Side-chain replacements in a minibinder against a bacterial nucleotidyltransferase domain-containing protein

The starting design was a helical minibinder of 70 residues: SYIVDEVMNILTKVVEKYKSSKSAEEVKRIQYKILYELQPKYNLYNLTSSQKDILAKRFAKLLDYIDSLQ

Its target was a bacterial nucleotidyltransferase domain-containing protein: MVARIVKHFNPEKVILFGSRARGDAGPDSDVDLLVVMRHEGNSREVRLAIRKLLADIPIAKDVFVTTPEEFAWRQRVVGTLEHPAAEEGKVLYARPGEGDPSGQRMGH

A model of the two together, with the target as the first chain:
Amino acid sequence: MVARIVKHFNPEKVILFGSRARGDAGPDSDVDLLVVMRHEGNSREVRLAIRKLLADIPIAKDVFVTTPEEFAWRQRVVGTLEHPAAEEGKVLYARPGEGDPSGQRMGH
Amino acid sequence: SYIVDEVMNILTKVVEKYKSSKSAEEVKRIQYKILYELQPKYNLYNLTSSQKDILAKRFAKLLDYIDSLQ
Repeated sequence: MVARIVKHFNPEKVILFGSRARGDAGPDSDVDLLVVMRHEGNSREVRLAIRKLLADIPIAKDVFVTTPEEFAWRQRVVGTLEHPAAEEGKVLYARPGEGDPSGQRMGH
Repeated sequence: SYIVDEVMNILTKVVEKYKSSKSAEEVKRIQYKILYELQPKYNLYNLTSSQKDILAKRFAKLLDYIDSLQ
């Protein structure tokens, strides 16, 4: 799953969040993924393209998209996807050299 | 969760109010401002992790809806 996203979209990061990241997932829980990447156009089109890429995989999943700039500030706002991803997320993939933004992942 | 439903109702009503008169980017900026203002009113920081996940996913879908209007 993650390898296919990386190959086709070249993201900066892929973050697991939600109950599976916390370790309190039940057997029917979705895999919640936040893909951090730069893109042209709106993130809706990119999200739909990623969903299409993964459609044949028989795992219950929710895939979402953000940019590095949006991730940086949105993580401080409760109600965004970036908030739980920053608080409890597990980084499943980070682009070499891109996985070390100056302190932003360890922010408040 | 009544809190998540109520927050989403407020956000949705504002989208419907401004969708014909403001750009998608303006409406989205207003949405984030509202979320920030609602945090103390509904004690959002102290929601359970499950409630935060549900709110975040519903909000993300609302943002997609806003983008689909342009």

The binder's second helix and the following loop lay against the target's Trp73, Arg74 and the loop from Val77 to Thr80. Its third helix ran from the target's Arg22 past Leu81 and Phe64 to Arg47. All structures and outcomes here were computationally predicted, and none was tested experimentally. Each design was made from, and compared with, the best one so far, called the parent.

The first replacement, Tyr32Gln, removed a ring that lay against the target's Trp73, Arg74 and Thr80 and hydrogen-bonded to Arg74. The design scored below the parent. Glutamine touched only Trp73, probably lacking the breadth to cover this patch.

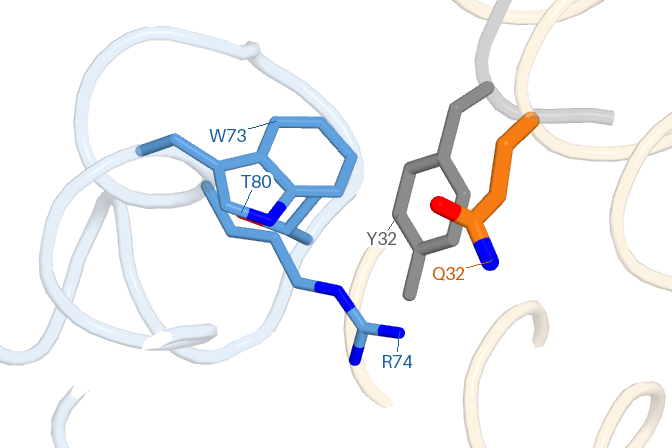
Tyr32Gln is shown with the old side chain in gray, the new one in orange, and the target's Trp73, Arg74 and Thr80 in blue. The close-ups each come from a single predicted structure, whose polar contacts are dashed; a bond that most other predictions lack is treated as absent in the text.

Tyr32Val + Asp67His changed the same tyrosine and an aspartate with no steady target contact. The pair was predicted to diminish binding. Valine touched the target's Trp73, Arg74 and Val77 but lost Thr80 and the hydrogen bond, while histidine met Asn42 and Arg44. The binder's Lys28 also came near the like-charged Arg74. Losing the tyrosine plausibly hurt, though the two effects were not separated.

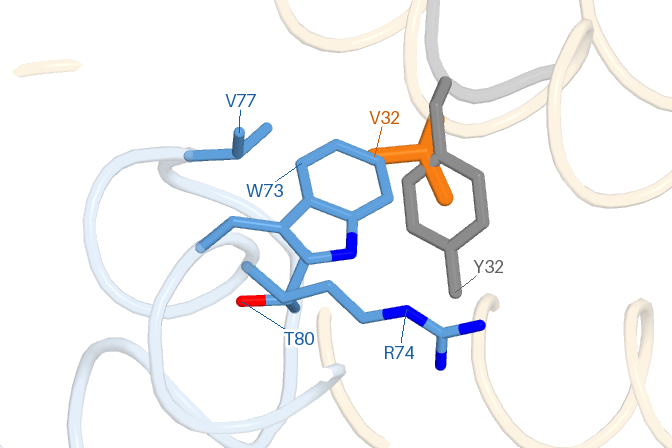
Tyr32Val is shown with the target's Trp73, Arg74, Val77 and Thr80.

Leu44Thr + Asp64Thr replaced a loop leucine resting on the target's Val78 and an aspartate salt-bridged to its Arg47. This design scored far below the parent. Thr64 hydrogen-bonded to Arg47, but the binder's Thr44 and Tyr45 both lost Val78. Uncovering that hydrophobic side chain may have been costly.

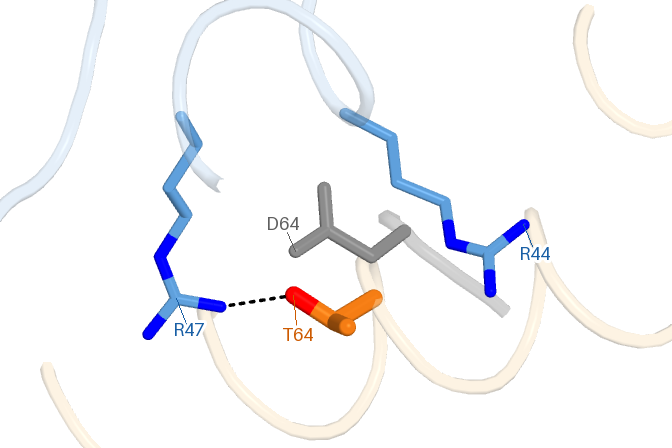
Asp64Thr is shown with the target's Arg44 and Arg47.

Leu44Phe + Ala56Arg altered that leucine and an alanine tucked against the target's Thr80 and Leu81. A much weaker binder was expected. Arginine spread across the target's Gly79 to Leu81 and Pro84, the binder shifted, and its Phe44 and Tyr45 were out of contact with Val78. Either larger side chain could have spoiled a close fit.

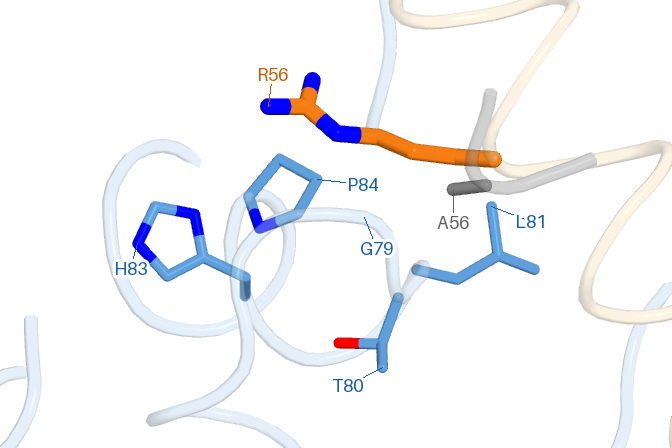
Ala56Arg is shown with the target's Gly79, Thr80, Leu81, His83 and Pro84.

In Leu55Ser + Asp67Gln, the old leucine touched the target's Gly79, while the aspartate had no regular partner. Predicted binding was essentially unchanged. Serine only grazed Gly79, and glutamine hydrogen-bonded to the target's Asn42, Ser43 and Arg44 backbone. Both changes may have been minor, or they may have cancelled.

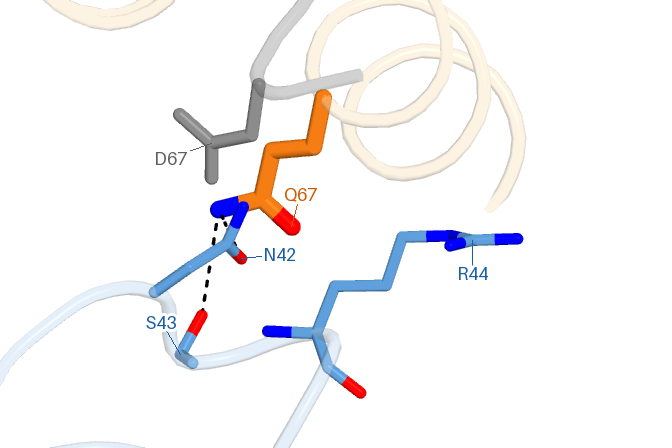
Asp67Gln is shown with the target's Asn42, Ser43 and Arg44.

Asp67Trp put a large ring in place of that unengaged aspartate. The design scored level with the parent. Tryptophan lay against the target's Asn42 and Arg44, perhaps too polar a surface to reward it.

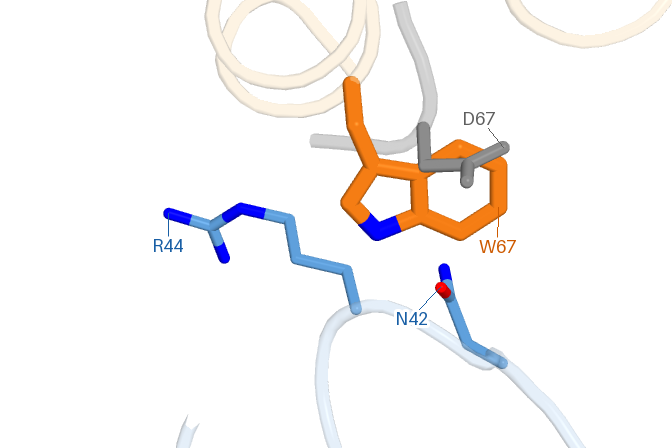
Asp67Trp is shown with the target's Asn42 and Arg44.

Asp67Glu lengthened the same residue while keeping its charge. No real change in binding was predicted. Glutamate hydrogen-bonded to the backbone of the target's Arg44, and the binder's Asp64 gained a salt bridge to that arginine. Contacts at this edge seemed to count for little, possibly because water competes for them.

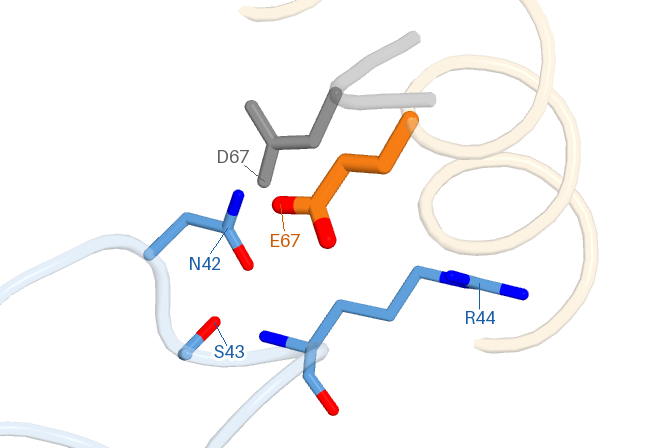
Asp67Glu is shown with the target's Asn42, Ser43 and Arg44.

Leu35Gln + Lys57Phe replaced a leucine lying on the target's Val77 and Gly79 and a lysine salt-bridged to its Asp32 and Asp62. Together they were predicted to diminish binding greatly. Glutamine kept Val77 and hydrogen-bonded to the Val78 backbone, but phenylalanine found no lasting partner, and the binder's Ala60 lost the target's Phe64. The missing charge pairing and the more polar position 35 were both plausible causes.

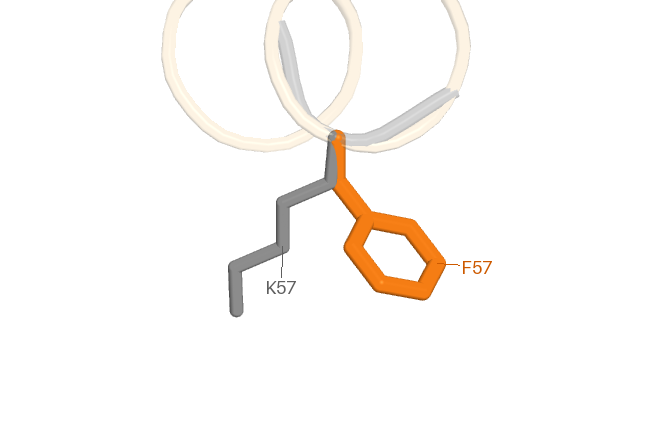
Lys57Phe is shown with the old binder laid onto the new pose and no target residue near enough to draw.

Leu35Lys + Leu44Met changed two leucines that flanked the target's Val77 to Gly79 stretch. The result scored far below the parent. The binder could not be placed reliably, so its contacts offered no explanation. A charge against this nonpolar loop might be unfavorable, but the methionine could not be ruled out.

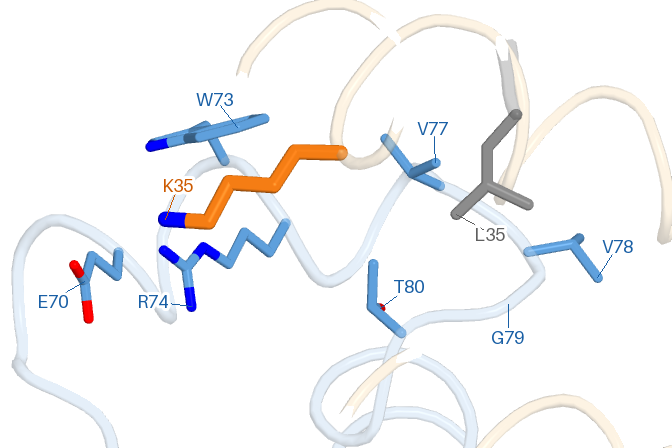
Leu35Lys is shown on the parent's pose with the target's Glu70, Trp73, Arg74 and Val77 to Thr80.

Tyr45Asn + Ser49Asn replaced a tyrosine on the target's Val78 and a serine that touched its Arg22 and hydrogen-bonded to Glu88. This design was expected to be a weaker binder. Asn45 scarcely reached Val78, and Asn49 kept Arg22 without the Glu88 bond. Either loss could have contributed.

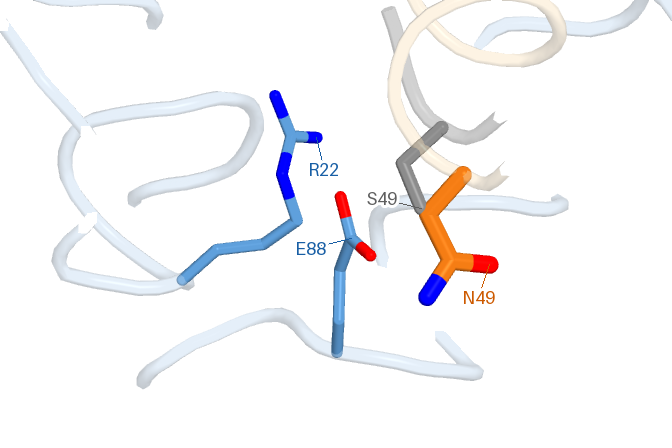
Ser49Asn is shown with the target's Arg22 and Glu88.

Asp64Asn removed the charge from the residue paired with the target's Arg47. It scored about the same as the parent. A hydrogen bond replaced the salt bridge and apparently sufficed, which points toward position 44 as the likelier problem in Leu44Thr + Asp64Thr.

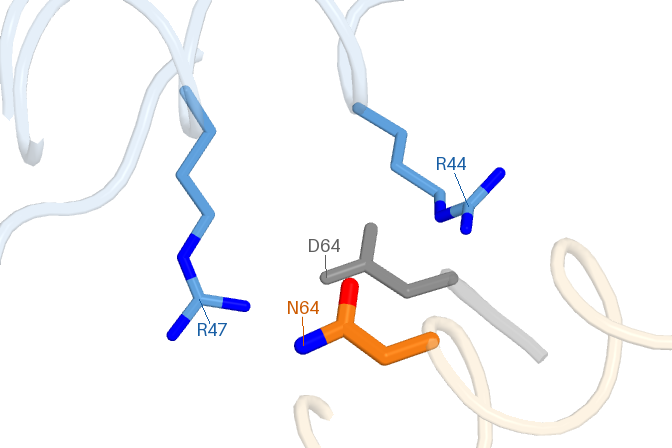
Asp64Asn is shown with the target's Arg44 and Arg47.

Tyr32Glu substituted an acid for the ring on the target's Trp73, Arg74 and Thr80. It was predicted to diminish binding. Glutamate touched Trp73 and formed a salt bridge with Arg74, but lost Thr80. As with glutamine and valine, the likely shortfall was the ring's broad packing.

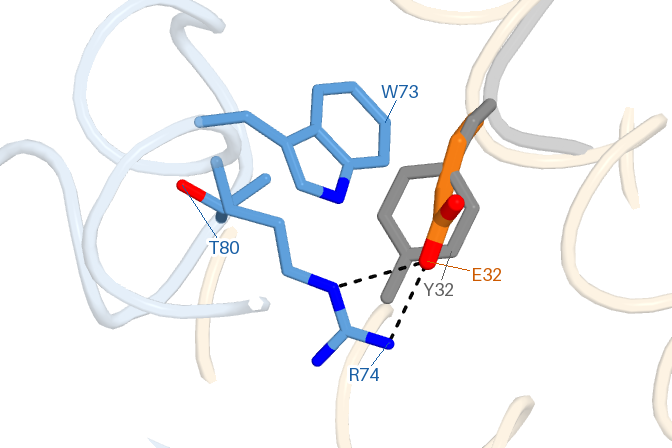
Tyr32Glu is shown with the target's Trp73, Arg74 and Thr80.

Asp64Glu extended the acid facing the target's Arg47. Expected binding stayed about where it was. Glutamate paired with both Arg47 and the target's Arg51, again suggesting that charge pairing mattered little here.

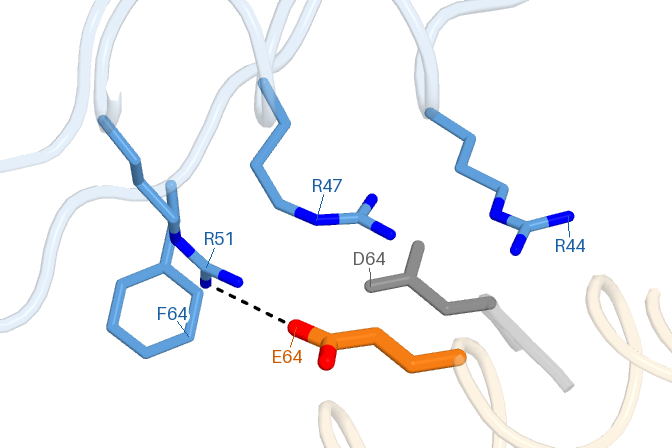
Asp64Glu is shown with the target's Arg44, Arg47, Arg51 and Phe64.

Asp53Thr replaced an aspartate salt-bridged to the target's Arg22. It was predicted to boost binding, and this design became the parent. Threonine hydrogen-bonded to Arg22 and also touched the target's Phe17, while the binder's Ala56 gained Pro84. With a hydroxyl and a methyl group, threonine probably suited a site that is part polar and part hydrophobic.

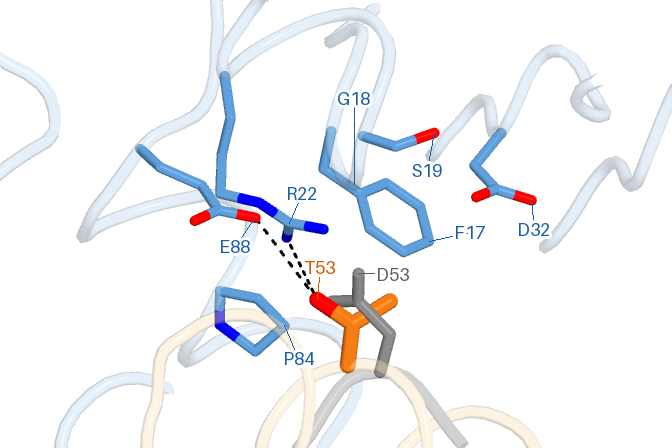
Asp53Thr is shown with the target's Phe17, Gly18, Ser19, Arg22, Asp32, Pro84 and Glu88.

Ala60Met enlarged an alanine resting on the target's Phe64 and Leu81. The design scored on a par with its new parent. Methionine touched the same residues, while the binder's Thr53 lost Phe17, Ala56 lost Pro84, and Lys57 lost a salt bridge to the target's Asp30. Those losses may have offset any better packing.

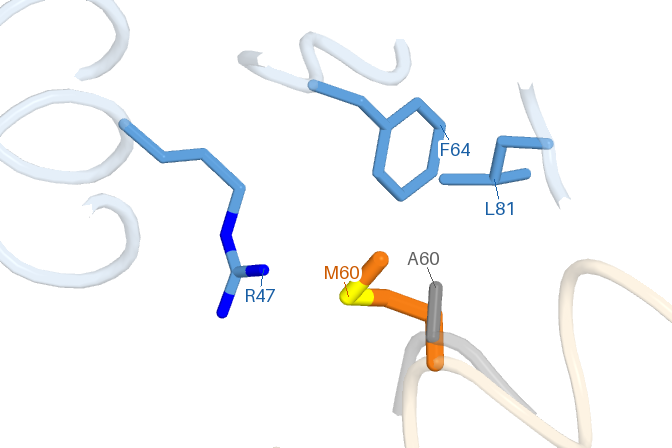
Ala60Met is shown with the target's Arg47, Phe64 and Leu81.

Gln39Asn + Ala60Trp changed that alanine and a glutamine that touched the target's Val77 and Val78 and hydrogen-bonded to the Val78 backbone. This design was expected to be a stronger binder and became the parent, retaining Thr53. Asparagine kept the Val78 contact and bond. Tryptophan covered the target's Phe64 and Leu81 and reached Arg47, although the binder's Lys57 loosened against nearby aspartates. A broad ring between hydrophobic residues and an arginine offers a plausible explanation, but neither replacement was tried alone.

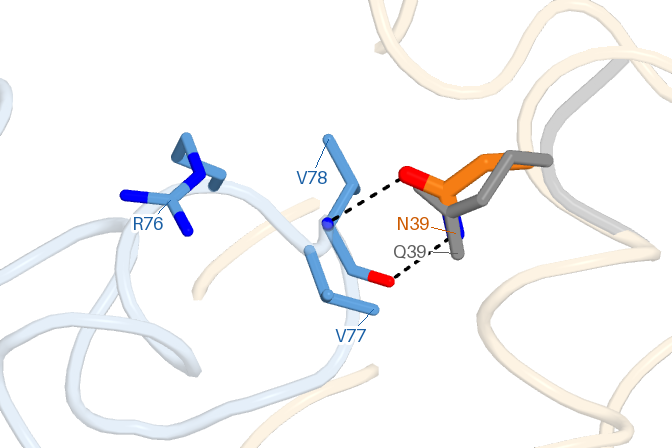
Gln39Asn is shown with the target's Arg76, Val77 and Val78.

Leu35Val shortened the leucine on the target's Val77 and Gly79. The score hardly moved. Valine only brushed the loop, but the binder's Tyr36 now met Val77, perhaps compensating.

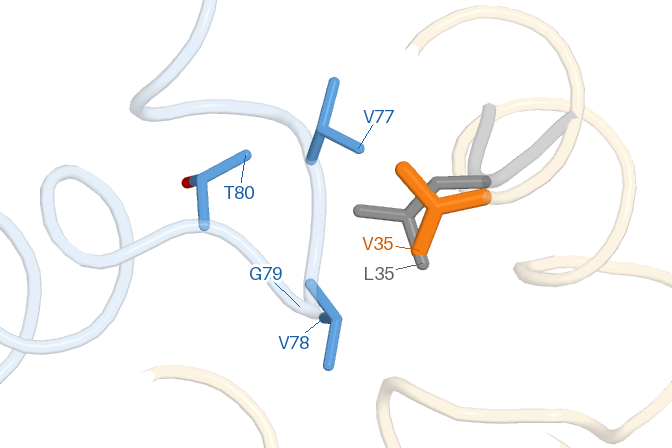
Leu35Val is shown with the target's Val77, Val78, Gly79 and Thr80.

Ser50Asn replaced a serine in glancing contact with the target's Arg22. Predicted binding matched the parent's. Asparagine hydrogen-bonded to Arg22, which may have added little because the binder's Thr53 already did so.

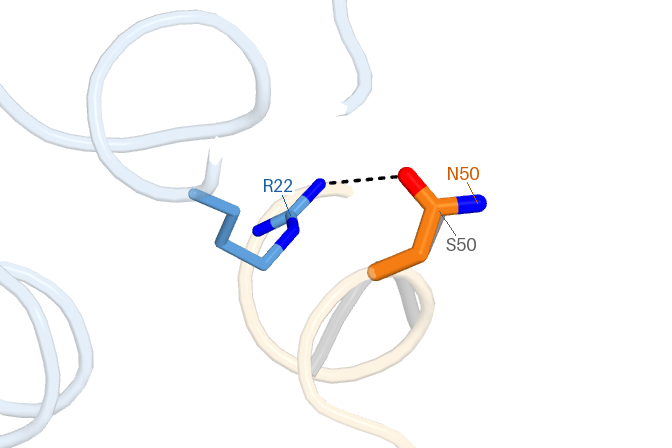
Ser50Asn is shown with the target's Arg22.

The best design carried Gln39Asn + Asp53Thr + Ala60Trp and scored far above the start, with a confidently predicted interface: SYIVDEVMNILTKVVEKYKSSKSAEEVKRIQYKILYELNPKYNLYNLTSSQKTILAKRFWKLLDYIDSLQ

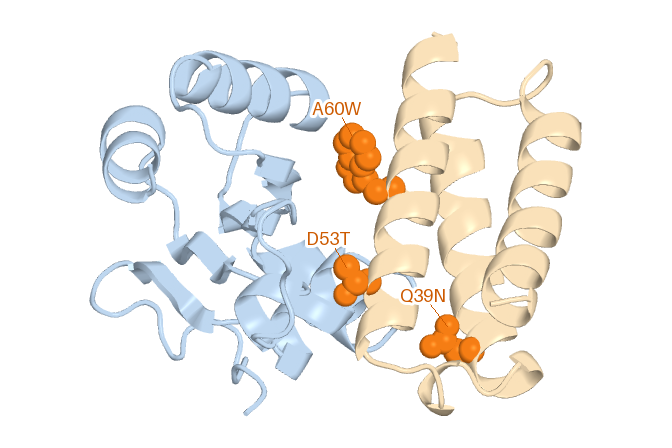
The final complex is shown with the target in pale blue, the binder in pale orange, and side chains differing from the start as orange spheres.

Overall, the predictions favored close packing around the target's Trp73 to Leu81 stretch. They preferred tyrosine at binder position 32, against the target's Trp73, Arg74 and Thr80, over smaller or charged substitutes. At binder position 53 they favored threonine, serving both Phe17 and Arg22 of the target. Tryptophan at 60, over the target's Phe64, Leu81 and Arg47, was favored together with asparagine at 39, bonded to its Val78 backbone.

On evidence from paired replacements, the predictions also favored keeping the binder's Leu44 and Tyr45 on the target's Val78, a small residue at 56, Ser49 beside the target's Arg22, and Lys57 facing its Asp32 and Asp62. Leucine or valine served at binder position 35, whereas designs with polar residues there fared poorly. The changes to avoid were those that uncovered Val78, crowded position 56 or removed the charge at 57. Binder positions 50, 64 and 67 tolerated change, but extra hydrogen bonds or salt bridges there brought no predicted gain.